Side-chain swaps in a minibinder for an orchid Bet v I/Major latex protein

The target is a Bet v I/Major latex protein domain-containing protein from Orchidaceae.

Target sequence: MVKGSFTDESFWSVQIDRLWKARIIDGYNLLPKLLPDFISKVEIIEGDGGIGTVKKLSFTKGINGNGFVIEKIMALDRDCYLIKDTVINGGLIGPRLISYSFEHKFEKISDHSTLVKLTVEYESSDEYPLSVEEQNLLIVRMTGIMKAIEGYLHTHPTAYV

Starting binder, 65 residues: DIAQEFIDSVKEFLKLTGFFGIDFEYFREAIELILQKMSKQFAYENGYTIEEAEELVRQAKEEAS

The two are predicted to dock like this:
Amino acid sequence: MVKGSFTDESFWSVQIDRLWKARIIDGYNLLPKLLPDFISKVEIIEGDGGIGTVKKLSFTKGINGNGFVIEKIMALDRDCYLIKDTVINGGLIGPRLISYSFEHKFEKISDHSTLVKLTVEYESSDEYPLSVEEQNLLIVRMTGIMKAIEGYLHTHPTAYV
Amino acid sequence: DIAQEFIDSVKEFLKLTGFFGIDFEYFREAIELILQKMSKQFAYENGYTIEEAEELVRQAKEEAS
């Protein structure tokens, strides 16, 4: 059992508050609409969107009932644009990882651009940390979600203002 | 060989994206962004130019297709 961590930074041509609201605050509603071939629904199981909120994300192309993740908000600071979600069930839990979490930190670059820092912390089920390829798999999922949101915000200039 | 190892790494990444259903058109742009990051990192670490690393990625894509 090995603990590991990796980071990714990405740049998005959208104003920070719009991106934060779309991705973090309203993402449970927005994502199935923008990415119906990837996310079939997001359910709030418990909570009101603050710390302790539990969400179930169901994927459209789930494999043998493993097409979901259940995440809990462990940290949320709107003033710092920081959120940490821990996967508590589904996804990579059980076969590859004992635990893993996603921390997003948004930073304003300009009035119309945002830097997003993703930190993933995990504990593997065996003695092998995640390979670079496996890390990039997790990163590409988050990048694709953000790309879809960026596109939506560009074509809907009054959304999430 | 370092170049072949990089090609193999890119091919494995692409294979994993296919196995986990990350092959939708809108994820294609996300995959390209990740490949650019891999190329820049490889070039920096091994003394390759960005253009040389991108050529290796192109080779990996051809071999994976």
């Amino acid at each position: 059992m090995v603990k590991g961590s990796f980071t990714d930074e990405s740049f998005w041509s959208v104003q920070i508050d719009r991106l934060w609201k779309a991705r973090i605050i309203d993402g449970y509603n927005l994502l199935p609409k923008l990415l119906p071939d990837f996310i079939s629904k997001v359910e709030i199981i418990e909570g009101d969107g603050g710390i302790g909120t539990v969400k179930k994300l169901s994927f459209t192309k789930g494999i043998n009932g493993n097409g979901f993740v259940i995440e809990k908000i462990m940290a949320l600071d709107r003033d710092c644009y920081l959120i940490k979600d821990t996967v508590i069930n589904g996804g990579l839990i059980g076969p590859r990882l004992i635990s893993y979490s996603f921390e997003h930190k948004f930073e304003k670059i300009s009035d119309h651009s945002t830097l997003v820092k993703l930190t993933v912390e995990y504990e593997s089920s065996d003695e092998y940390p995640l390979s670079v390829e496996e890390q990039n798999l997790l990163i590409v999922r988050m990048t694709g979600i953000m790309k879809a949101i960026e596109g939506y915000l560009h074509t809907h200039p009054t959304a999430y203002v | 060989d370092i170049a072949q190892e990089f090609i193999d790494s890119v091919k494995e990444f692409l294979k994993l994206t296919g196995f986990f259903g990350i092959d939708f058109e809108y994820f294609r742009e996300a995959i390209e962004l990740i490949l650019q990051k891999m190329s820049k990192q490889f070039a920096y670490e091994n003394g390759y130019t960005i253009e040389e690393a991108e050529e290796l990625v192109r080779q990996a894509k051809e071999e994976a297709s």

Every structure and binding effect described here is a computational prediction, not a measurement.

1. Is predicted binding better after L16->I and K37->R in the starting binder, or not? Result: Not. It is far worse. In the binder's first helix, I16 keeps leucine's contacts with target E133 and E134 and adds L137. In the second helix, R37 keeps lysine's salt bridge to target D8 and hydrogen bond to the E9 backbone. These contacts do not explain the drop. The starting design remains the current lead.

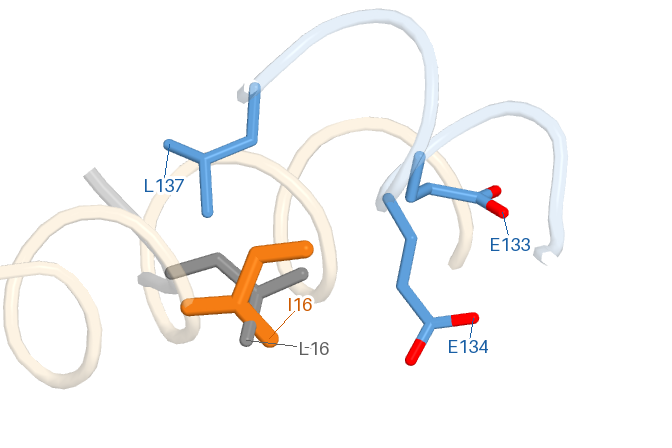
L16->I beside target E133, E134 and L137, with the old side chain gray, the new one orange and target residues blue. Throughout, dashed lines are the polar contacts of just the one model drawn; only those that persist from model to model count as bonds in the text.

2. Claim: the candidate with L16->F and I34->L is a better binder than the current lead. Agree or disagree? Result: Disagree; it is predicted to bind worse. F16 loses target E134, and L34, in the second helix, holds target N136 and V140 but loses I139. Binder S9 also gives up its hydrogen bond to target E133. The new shapes may fit the target's helix less closely.

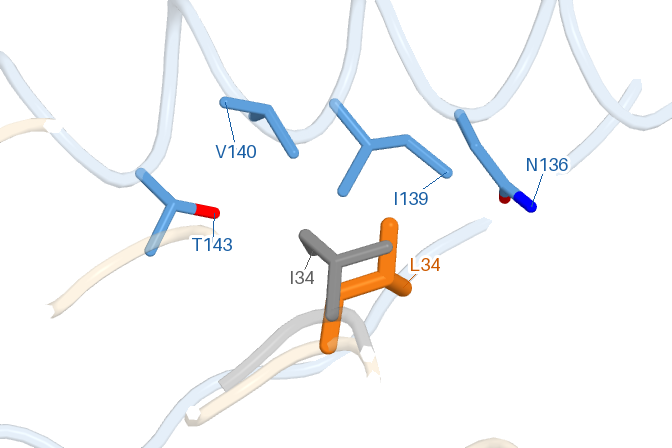
I34->L with target N136, I139, V140 and T143.

3. Would A30->R with I31->A make a stronger or a weaker candidate? Result: Much weaker, the prediction suggests. In the lead's second helix, A30 sits against target T143 and I31 grazes V140. The candidate cannot be placed reliably on the target, so its contacts are unknown. Arginine may be too large for a spot that alanine fills.

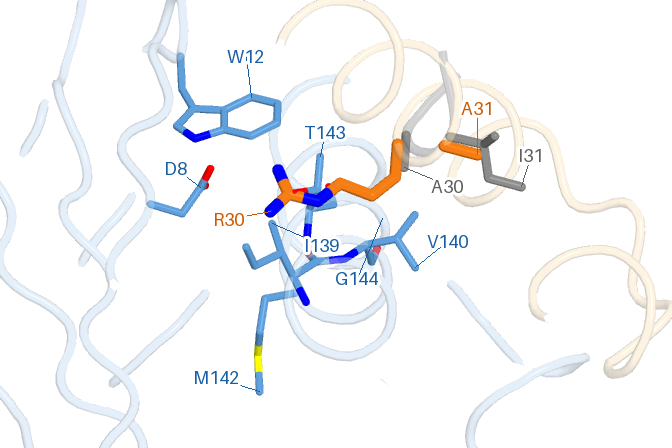
A30->R and I31->A laid onto the earlier design's pose, near target W12, V140, T143 and G144.

4. True or false: F13->H with F24->Y would outperform the current lead. Result: False; it is predicted to underperform badly. In the first helix, F13 lies against target E133 and N136, while the smaller, more polar H13 keeps only N136. Binder loop position 24 makes no lasting target contact with either ring, so suspicion falls on the histidine, without proof.

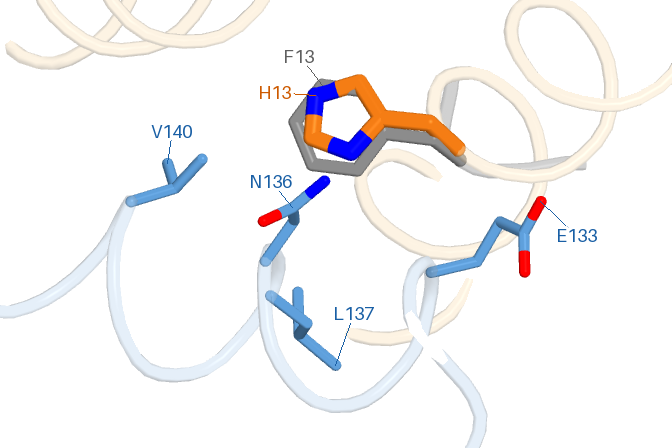
F13->H with target E133, N136, L137 and V140.

5. Is the candidate with F13->Y and E29->K likely to gain or lose affinity? Result: Likely to lose it. Y13 keeps target N136 but loses E133. Position 29, in the second helix, touches target K147 both before and after. Lysine there puts like charges together, which may add to the cost.

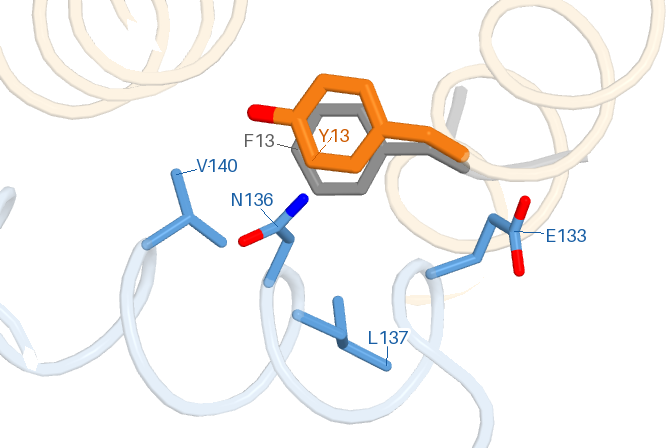
F13->Y with target E133, N136, L137 and V140.

6. Is modelled binding better after F13->M and I31->R, or not? Result: Not. It is worse. Flexible M13 retains target E133 and N136 and adds L137, while R31 only brushes V140, as isoleucine does. Binder F19 and F20 gain contacts, and L16 loses target E134. The contacts give no clear reason for the decline.

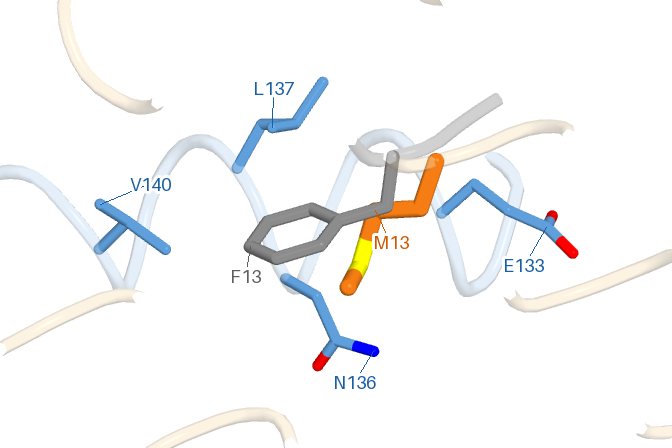
F13->M with target E133, N136, L137 and V140.

7. Claim: L33->F with K37->H gives a better binder than the current lead. Agree or disagree? Result: Disagree; it is predicted to bind far worse. In the lead's second helix, L33 skims target W12 and T143, and K37 pairs with D8. No dependable arrangement emerges for the candidate. Histidine, short and mostly uncharged, is probably a poor substitute in that salt bridge, though the bulkier F33 may also matter.

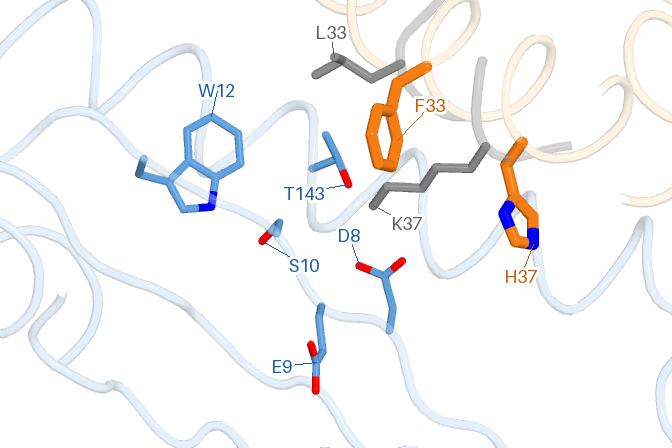
K37->H and L33->F with target D8, E9, S10, W12 and T143.

8. Would T17->L with I34->Q make a stronger or a weaker candidate? Result: Much stronger, by prediction. In the first helix, T17 hardly reaches target L137, whereas L17 settles against L137 and V140. Q34 keeps isoleucine's contacts with target N136, I139 and V140, and its amide adds a hydrogen bond to N136. Binder Y26 also gains a hydrogen bond to the target's D37 backbone. Fuller nonpolar coverage and better polar pairing may both contribute. This candidate becomes the current lead, carrying both swaps forward.

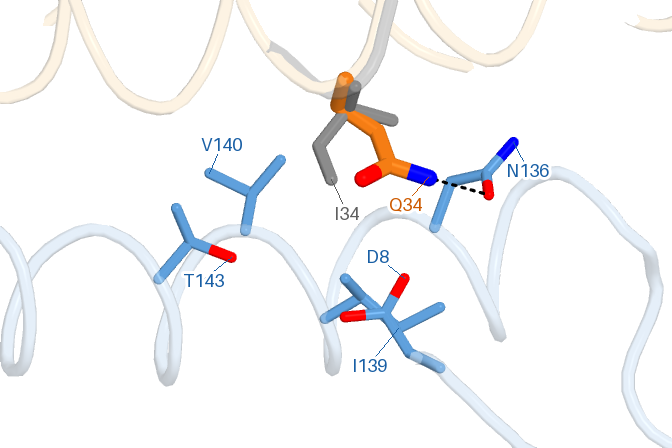
I34->Q with target D8, N136, I139, V140 and T143.

9. True or false: L33->H with Q34->T would outperform the current lead. Result: False; it is expected to underperform. H33 meets target T143 more fully than leucine does, but T34 loses both I139 and the hydrogen bond to N136. Binder L17 also slips off target L137. Threonine is polar but seems too short to do glutamine's job.

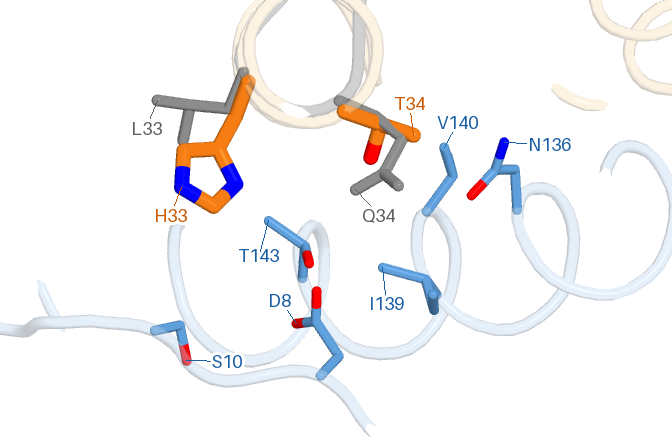
Q34->T and L33->H with target S10, N136, I139, V140 and T143.

10. Is the candidate with F19->Y and F20->Y likely to gain or lose affinity? Result: Likely neither; affinity probably holds. At the end of the first helix, F19 rests on target I63, while Y19 only grazes I63 and N64. Y20 keeps target L137 but loses L92. These loop contacts appear dispensable, at least in this pairing. The lead stays.

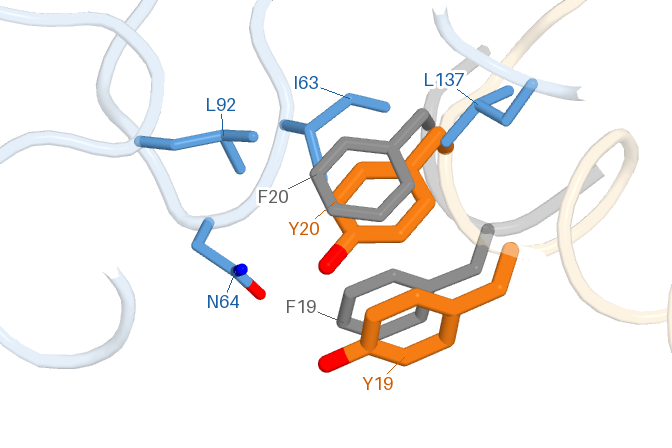
F20->Y and F19->Y with target I63, N64, L92 and L137.

11. Is predicted binding better after L17->I and M38->L, or not? Result: Not. It is far worse. I17 loses target V140 and scarcely reaches L137, while position 38, in the second helix, touches target N136 either way. Isoleucine branches close to the backbone, like the original threonine, and that shape may fail to reach across the nonpolar patch.

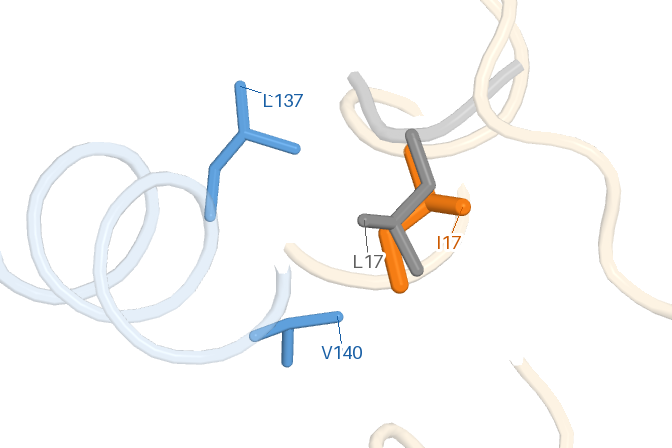
L17->I with target L137 and V140.

12. Claim: E12->S with F13->M gives a better binder than the current lead. Agree or disagree? Result: Disagree; the prediction is worse binding. S12, in the first helix, still touches target E133. M13 keeps E133 and N136 but loses the V140 contact that F13 makes in this lead, and binder M38 loses target N136. Thinner coverage of the target's helix may be responsible.

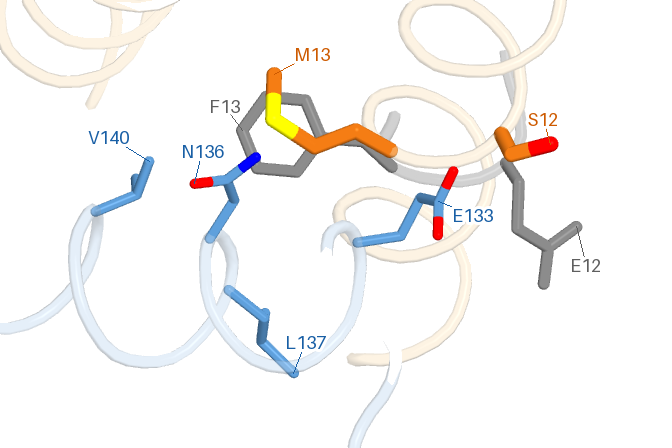
F13->M and E12->S with target E133, N136, L137 and V140.

13. Would F13->Y with M38->W make a stronger or a weaker candidate? Result: Weaker, it is predicted. Y13 trades target V140 for L137, and the large W38 adds V132 and E133 to methionine's N136 contact. Binder L17 and Q34 both lose target V140, however. The added bulk may ease the binder away from that nonpolar residue.

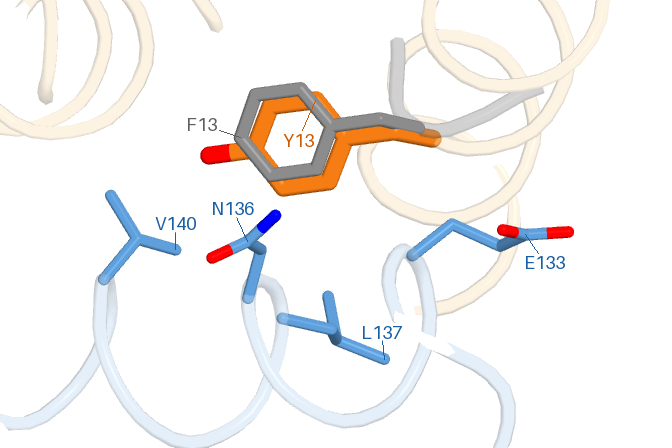
F13->Y with target E133, N136, L137 and V140.

14. True or false: F19->E with L33->M would outperform the current lead. Result: True, it is predicted to outperform it. E19 gives up target I63 and just brushes N64. Where L33 skims target T143, M33 lies against both T143 and W12. Its long, flexible chain plausibly spans the gap between the target's helix and strand, though the glutamate may help too. Both swaps are kept in the new lead.

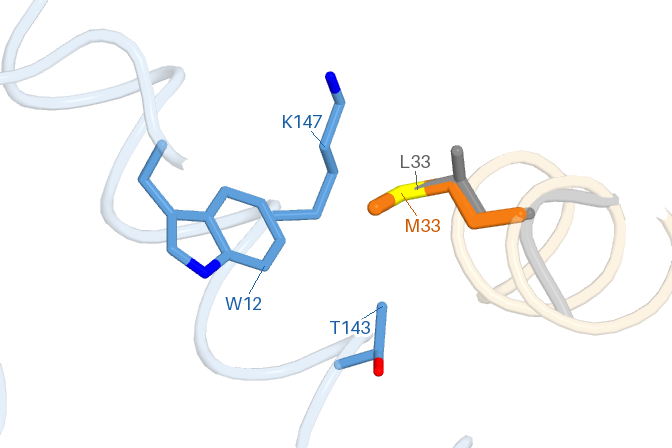
L33->M with target W12, T143 and K147.

15. Is the candidate with F27->Y and K37->F likely to gain or lose affinity? Result: Likely to lose a great deal. In the lead's second helix, F27 nestles against target F38 and G144, and K37 bonds to target D8 and E9. The candidate's position on the target is too uncertain to read. Phenylalanine cannot make lysine's polar bonds, and tyrosine's hydroxyl may crowd the space beside G144.

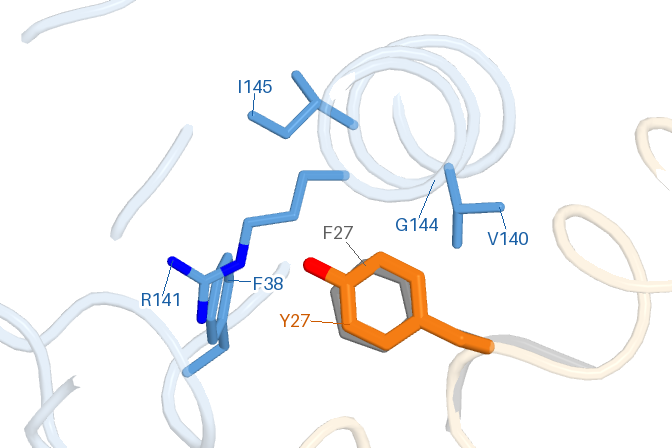
F27->Y with target F38, V140, R141, G144 and I145.

16. Is computed binding better after L16->F and Y26->M, or not? Result: Not. It is worse. F16 adds target L137, but binder S9 loses its hydrogen bond to target E133, as in candidate 2, suggesting that the ring disturbs its neighbors. M26, in the second helix, keeps target loop residues L35 and D37 but loses F38 and the backbone hydrogen bond.

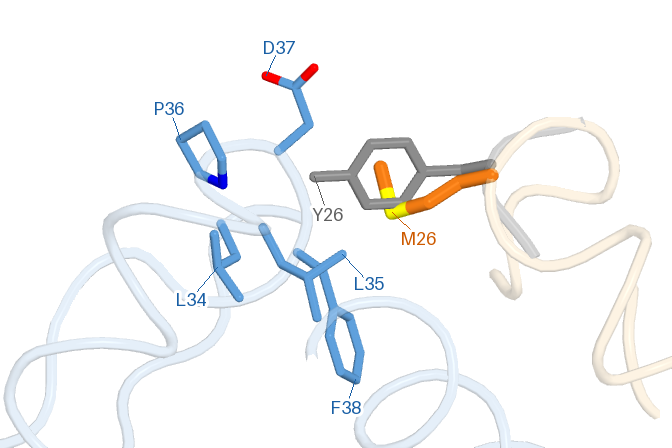
Y26->M with target L34, L35, P36, D37 and F38.

17. Claim: F13->H with F27->M gives a better binder than the current lead. Agree or disagree? Result: Disagree; it is expected to bind far worse. H13 again holds only target N136, losing E133 and V140. M27 leaves target F38 and G144 for V140, and neighboring binder contacts rearrange. Methionine may not fill the space that a flat ring occupies.

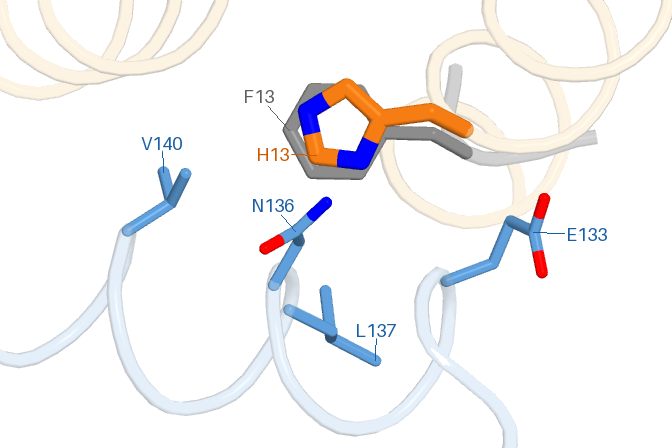
F13->H with target E133, N136, L137 and V140.

18. Would F13->L with Q34->H make a stronger or a weaker candidate? Result: Weaker, in the prediction. H34 reproduces glutamine's contacts, including the hydrogen bond to target N136. L13 keeps N136 but loses E133 and V140, and binder Y26 loses its hydrogen bond to target D37. The fit seems looser, but neither swap can be singled out.

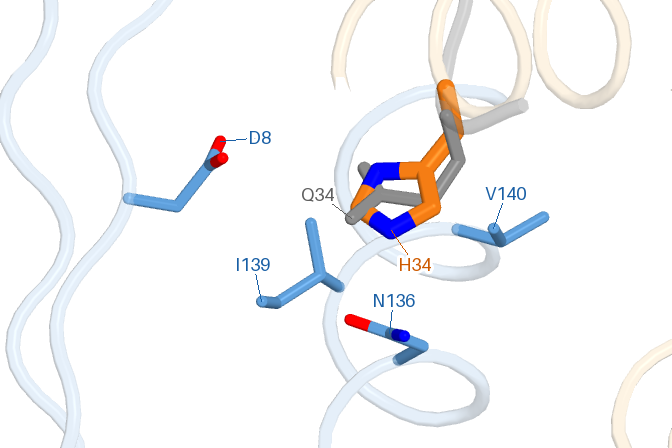
Q34->H with target D8, N136, I139 and V140.

19. True or false: F13->L with Y26->L would outperform the current lead. Result: True, it is predicted to do better. This time L13 touches target E133, N136 and L137. L26 keeps target L35 and D37 while giving up F38 and the hydrogen bond, and binder F27 regains target R141. The contrast with candidate 18 suggests that L13's fit depends on the accompanying swap, and that tyrosine's hydrogen bond is not essential. Both swaps are kept.

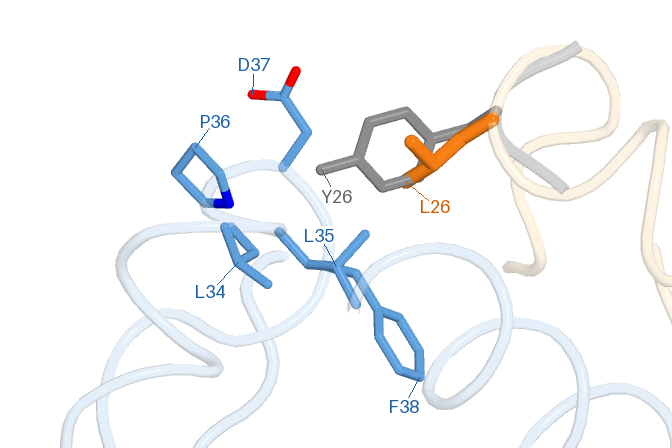
Y26->L with target L34, L35, P36, D37 and F38.

Candidate 19 is the best overall, with a confidently modelled interface and far better predicted binding than the start. It carries F13->L, T17->L, F19->E, Y26->L, L33->M and I34->Q.

Final sequence: DIAQEFIDSVKELLKLLGEFGIDFELFREAIEMQLQKMSKQFAYENGYTIEEAEELVRQAKEEAS

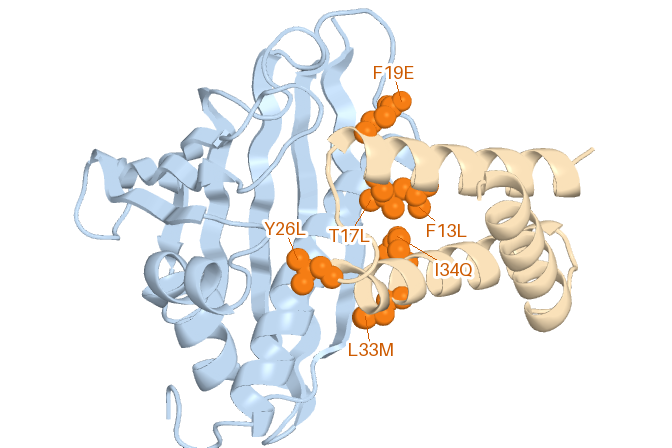
The final complex, target pale blue and binder pale orange, with side chains that differ from the start as orange spheres.

What does this target want from a binder? Because the swaps come in pairs, single-position preferences are inferences. The predictions favor close coverage of the target's helix from E133 to K147. That means leucines at binder 13, 16 and 17, with L17 reaching target L137 and V140, and glutamine at 34, combining nonpolar contact with a hydrogen bond to target N136. They also favor phenylalanine at 27 beside target G144, a small residue at 30 and flexible methionine at 33 against target W12 and T143.

At the edges, the predictions favor lysine at binder 37 for target D8 and leucine at 26 for the target's L35 loop, while 19 tolerates polar residues. They disfavor histidine or tyrosine at 13, phenylalanine at 16, isoleucine at 16 or 17, and every replacement tried at 27, 30 and 37, even arginine for lysine.